Scientist: The target is an HPt domain-containing protein from Acidobacteriaceae: MTPKDAPEINALLMSLWERGLPQVRERLEVLDRAATAAASGKLTEDLQAEALEITHKFAGSLGMFGYTEGTEVAQQLEQVLENPTLERSSKVAGLVVQLRRALQLE

The starting nanobody, numbered sequentially, is: QVQLVESGGGLVQAGGSLRLSCVVSGSHRGEVMSGWYRQAPGKQRELVAAIEYRERGSYVDSVKGRFTISKDNAKKTVYLQMNSLKPEDTADYFCNLETYSNPIPYVWGQGTQVTVSS

Predicted starting complex, target first:
Amino acid sequence: MTPKDAPEINALLMSLWERGLPQVRERLEVLDRAATAAASGKLTEDLQAEALEITHKFAGSLGMFGYTEGTEVAQQLEQVLENPTLERSSKVAGLVVQLRRALQLE
Amino acid sequence: QVQLVESGGGLVQAGGSLRLSCVVSGSHRGEVMSGWYRQAPGKQRELVAAIEYRERGSYVDSVKGRFTISKDNAKKTVYLQMNSLKPEDTADYFCNLETYSNPIPYVWGQGTQVTVSS
């Protein structure tokens, strides 16, 4: 979490986040497709790899924008997608919903 | 793709100084800013110093007056001069480059560890 006593740094971070929102939304749409595919047992290696790359990126970068819960959810998605099992694959959709809620992009 | 290689970290006594370097390889147009971030164990990565293209540096309050960010565009190198170091500055330090097309820093280097002993 960025300290509140750094308003010019916070303003720069907010500007970067807002400029990057279209890409964030596109990545969340990929995660939605991965969740649907995982729930039906049709998650391909290519889609799994793309979703995993996205969760790695979110896990490494959301915290600097103040999305601590988003970071935690991205890390859980990362764990599920790295080593998928039937039980873990069933959790992908719920985690993507939680991620969208954490980013306020429901 | 952009690659980032941080260096210059180490162990230093409180009150000491270190100069970090970040070599940016690969080319990218539309640079918005360069930044130095730090991450202590169990904490989120935080931006502590930033320099917008051809402007002065901006800093979080905890490092103002002690840290100076600068950039050598010819060498594609971003520096962080850290003076009057405190144990609270102990962290892994990372740099990044933000552009209009990639405003959120998703690609990171290995970082450079700074440890400040009391």

Colleague: Every structure and binding outcome here is computed, not measured.

Scientist: The first candidate makes Y59S, Y100R, I104M and Y106R. On the target, Y59 grazes A6 and I9, Y100 contacts R19, I104 meets W17, G20 and F65, and Y106 lies against R27, K57, F58 and S61. What happens?

Colleague: Predicted binding is much weaker, with no reliable pose. Both new arginines may face repulsion from the target's positive side chains.

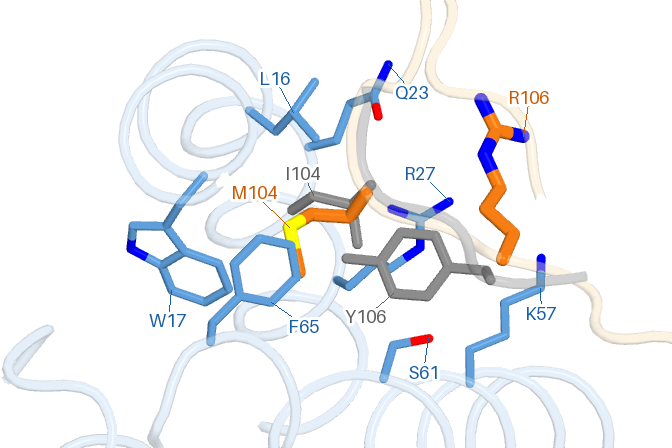
I104M and Y106R overlaid on the earlier pose near target W17, R27 and K57, with old side chains gray, new ones orange and target residues blue. Throughout, dashed lines are the polar contacts of just the one model drawn; the text counts only contacts that most of the models share.

Scientist: What about P103Y, I104S and P105S in CDR3? P103 contacts target L16, R19 and G20; P105 touches target M64 and hydrogen-bonds through its backbone to S61.

Colleague: Predicted binding is sharply reduced, and placement is uncertain. Losing both prolines may loosen the loop, while serine cannot match isoleucine's hydrophobic bulk.

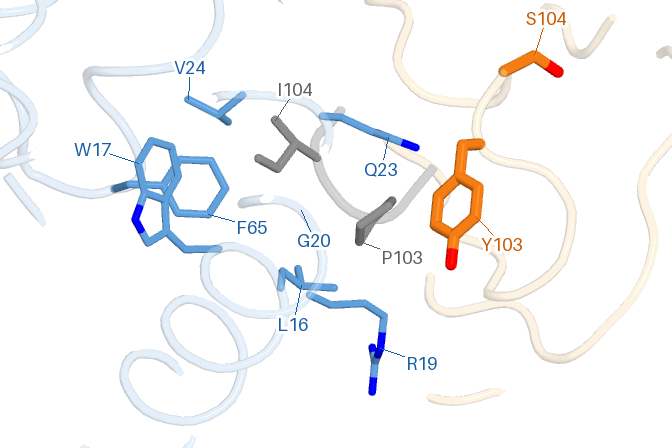
I104S and P103Y overlaid on the earlier pose near target L16, W17 and F65.

Scientist: And M33L, E52D, E98S and Y100E? M33 in CDR1 touches target L12 and L16, E52 in CDR2 touches L12, E98 touches L16, and Y100 touches R19.

Colleague: Predicted binding is greatly improved, making this the running best. L33 and S98 contact target L16; D52 and E100 have no stable contacts. Withdrawing glutamates from beside the target's leucines may help, but no replacement is isolated.

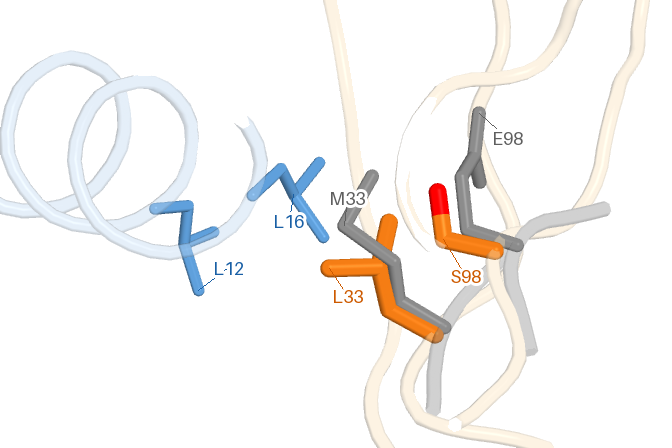
M33L and E98S beside target L12 and L16.

Scientist: From there, L33I, S58G, S101D and P103D? L33 and P103 both touch target L16, S58 skims target E8, I9 and L12, and S101's backbone hydrogen-bonds to target Q23.

Colleague: Predicted binding is far weaker. D103 forms salt bridges with target R27 and K57, but the pose shifts, and framework R45 loses its hydrogen bonds to the backbone of target G60 and M64. The new charge pairs apparently cannot compensate.

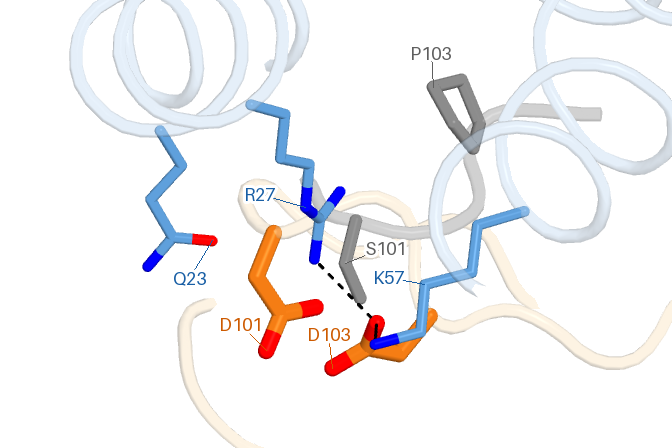
P103D and S101D near target Q23, R27 and K57, with the old binder overlaid on the new pose.

Scientist: How do Y59V, S101E, P105T and Y106F fare? Y59 brushes target I9, S101 bonds to Q23, and P105 and Y106 both meet S61.

Colleague: They reduce predicted binding. The nanobody shifts: F106 moves to target L16, M64 and F65, T105 hydrogen-bonds to target R27, and R45's bonds disappear. Without its hydroxyl, the ring may favor that oilier patch in this altered loop.

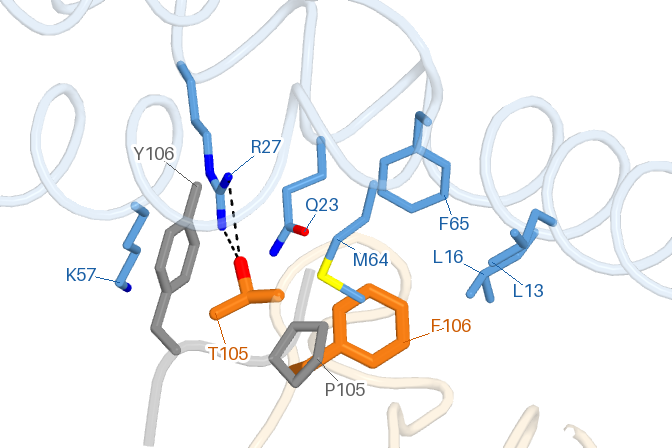
Y106F and P105T near target R27, M64 and F65, with the old binder overlaid on the new pose.

Scientist: Take S58G, Y59D and S101R. The first two lightly touch target I9, and S101 bonds to Q23. The result?

Colleague: Weaker predicted binding. G58 grazes target T2 and I9, D59 grazes P3, and R101 only brushes Q23. Losing the backbone hydrogen bond may contribute, though these faint contacts explain little.

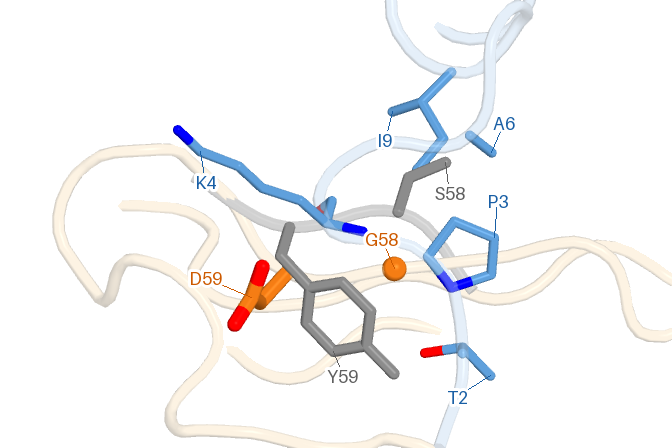
S58G and Y59D near target T2, P3 and I9, with the old binder overlaid on the new pose.

Scientist: What of S98K, N102G and P105S? S98 contacts target L16, N102 skims Q23, and P105 rests on M64.

Colleague: Predicted binding is greatly reduced, without a dependable pose. Lysine brings length and charge beside a leucine, and the other replacements probably make CDR3 floppier.

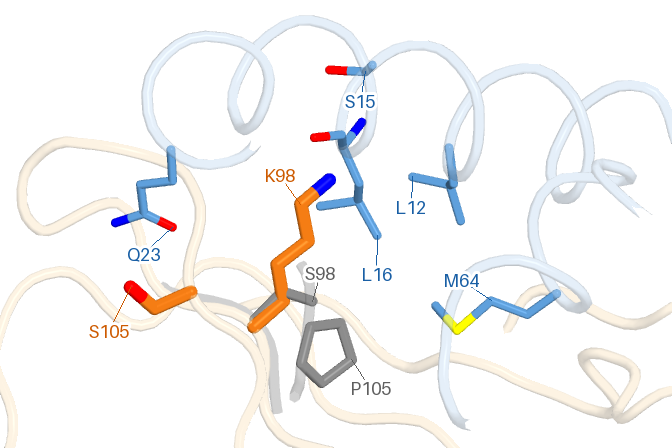
S98K and P105S overlaid on the earlier pose near target L16 and M64.

Scientist: And L33N, Y59T and S98I? L33 and S98 share target L16, while Y59 grazes I9.

Colleague: The nanobody has no clear placement, and predicted binding is much weaker. Asparagine may suit the leucine surface poorly, and isoleucine may crowd position 98.

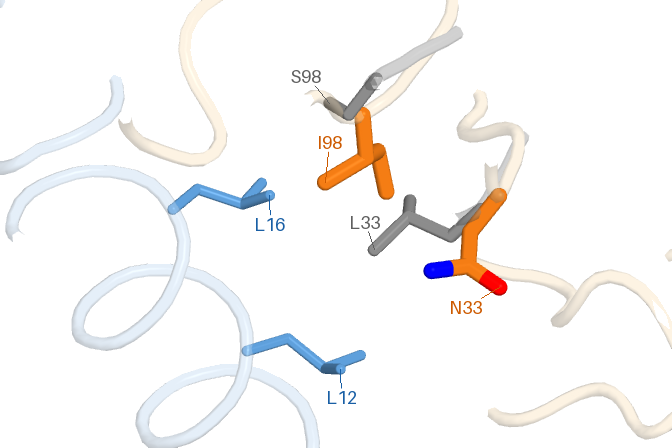
L33N and S98I overlaid on the earlier pose near target L12 and L16.

Scientist: Consider L33Y, Y59F, P105S and Y106N. The old residues touch target L16, I9, M64 and the R27–K57 patch, respectively. What follows?

Colleague: A large reduction in predicted binding, with no trustworthy pose. Asparagine lacks the broad ring that covers the target's long side chains, though any of these replacements could contribute.

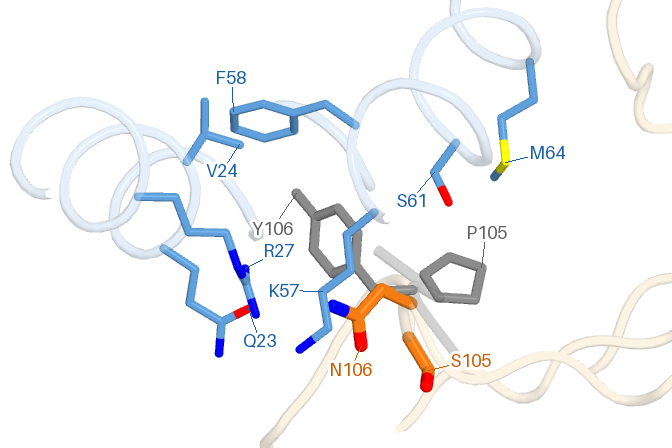
Y106N and P105S overlaid on the earlier pose near target R27, K57 and M64.

Scientist: What about V32F, S98T and I104L? V32 brushes target R19, S98 touches L16, and I104 sits against W17, G20 and F65.

Colleague: Predicted binding is far weaker. All three new residues contact target L16, but P103 loses that contact and R45 loses its backbone bonds. Crowding around that leucine may displace the binder.

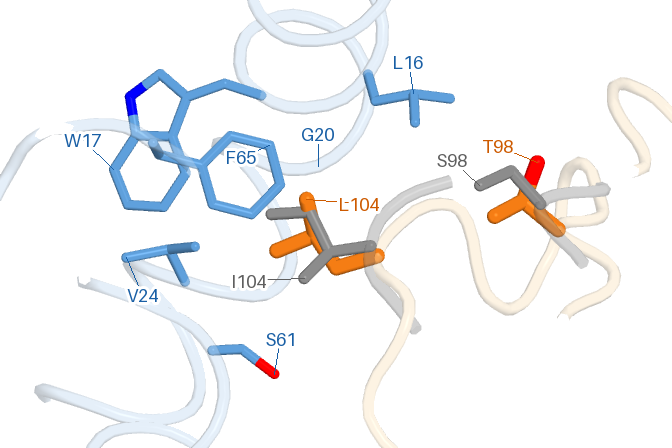
I104L and S98T near target L16, W17 and F65.

Scientist: And L33T, Y59S and Y106W? L33 touches target L16, Y59 skims I9, and Y106 covers R27, K57, F58 and S61.

Colleague: Predicted binding is stronger, so this becomes the running best. W106 keeps those contacts, reaches target V24 and hydrogen-bonds to Q23, which loses its bond to binder S101. T33 touches target L12, and S59 still grazes I9. Tryptophan's larger ring and NH donor plausibly help, although the other replacements may share the credit.

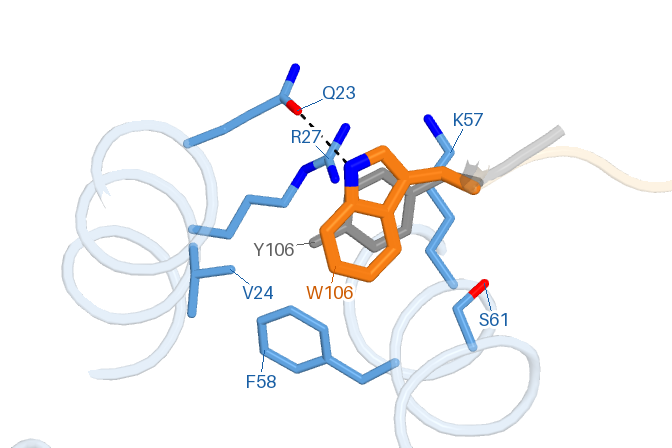
Y106W among target Q23, V24, R27, K57, F58 and S61.

Scientist: Building on that, G57L, S58P, S59G and I104L? In CDR2, G57 has no lasting contact, while S58 and S59 graze target I9. I104 meets target W17, G20 and F65.

Colleague: Predicted binding is much reduced. L57 gains target L12, P58 rests on E8, and L104 adds L16, but framework Q44 lets go of target T68 and T71. A reshaped CDR2 or leucine's different branching may tilt the nanobody.

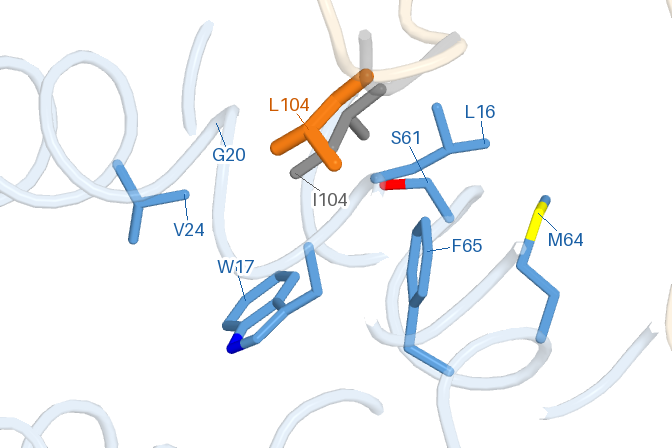
I104L near target L16, W17 and F65.

Scientist: How about S59A, S98L and P105L, replacing residues that touch target I9, L16 and M64, respectively?

Colleague: No convincing pose emerges, and predicted binding is far weaker. Hydrophobicity alone seems insufficient: position 98 may lack room, and position 105 may need proline's rigidity.

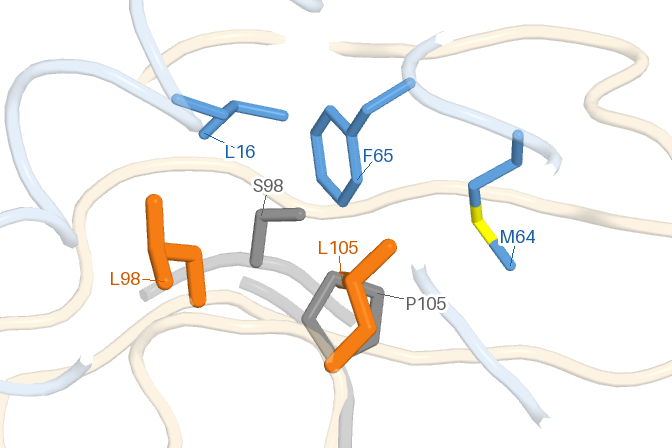
P105L and S98L near target L16, M64 and F65.

Scientist: And T99R, P103D and W106A? T99 skims target R19, P103 contacts L16 and R19, and W106 spans the patch around R27 and K57.

Colleague: Predicted binding is sharply reduced, leaving the pose unresolved. Alanine removes the ring's broad contact, and R99 may repel target R19.

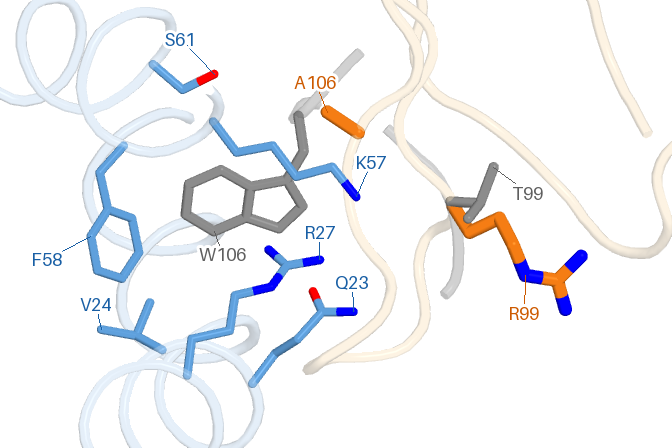
W106A and T99R overlaid on the earlier pose near target Q23, R27 and K57.

Scientist: What do T33S, S58K and P105T do? T33 touches target L12, S58 brushes E8 and I9, and P105 meets S61 and M64.

Colleague: They leave predicted binding much weaker and the placement doubtful. Every candidate replacing P105 fares worse, suggesting it shapes the loop, but it never changes alone.

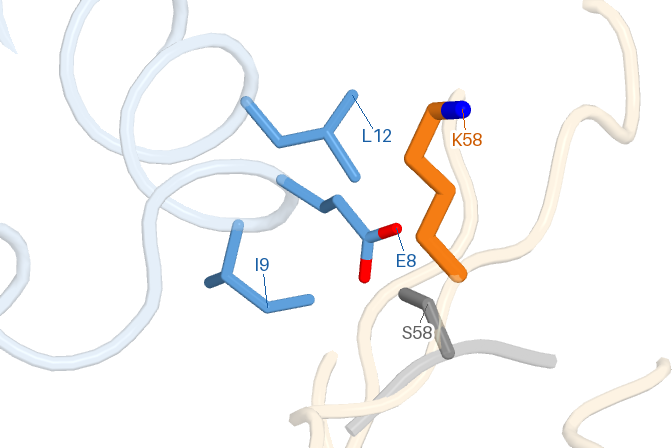
S58K near target E8, I9 and L12.

Scientist: And S59Y, T99E and W106F? S59 grazes target I9, T99 grazes R19, and W106 touches V24 and hydrogen-bonds to Q23.

Colleague: Predicted binding is greatly reduced. Y59 only skims the target, and E99 finds no steady partner. F106 retains most of tryptophan's contacts but loses target V24 and the hydrogen bond, while Q44 releases target T68 and T71. The smaller ring may anchor less well.

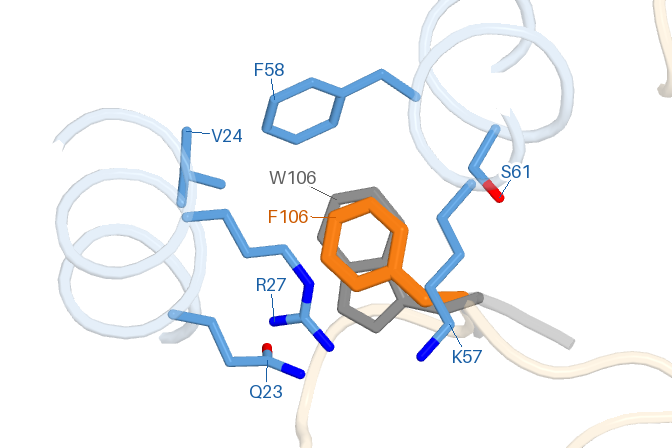
W106F among target Q23, V24, R27, K57, F58 and S61.

Scientist: Which design is best overall?

Colleague: The one carrying M33T, E52D, Y59S, E98S, Y100E and Y106W, with a confidently modelled interface and much stronger predicted binding than the start: QVQLVESGGGLVQAGGSLRLSCVVSGSHRGEVTSGWYRQAPGKQRELVAAIDYRERGSSVDSVKGRFTISKDNAKKTVYLQMNSLKPEDTADYFCNLSTESNPIPWVWGQGTQVTVSS

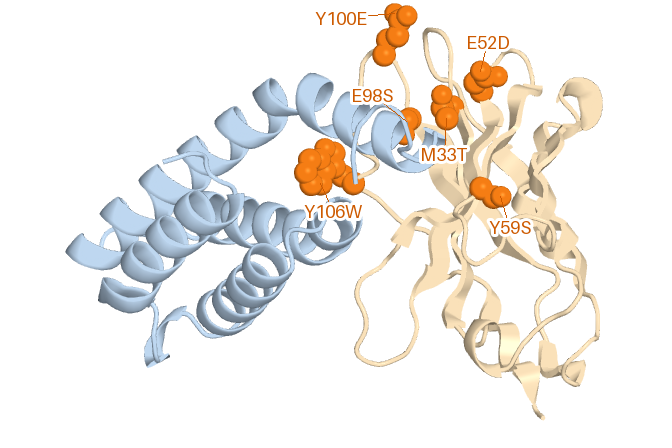
The final complex, with the target pale blue, the binder pale orange and side chains differing from the start as orange spheres.

Scientist: What does this target want from a binder?

Colleague: The predictions favor a shaped, largely hydrophobic CDR3 against its helices. That means proline at 103 against target L16 and R19, isoleucine at 104 against W17, G20 and F65, proline at 105 against M64, and tryptophan at 106 spanning Q23, V24, R27, K57, F58 and S61. Modest side chains, T33 and S98, suit target L12 and L16.

The framework matters too: Y37 and W108 cover target M64, L47 meets I9 and L13, and Q44, R45 and W108 supply hydrogen bonds.

The predictions disfavor replacing the prolines or I104, shrinking the ring at 106, enlarging S98, adding positive charge to CDR3, and gaining contacts at the framework's expense. Since replacements always come in groups, each preference remains an inference.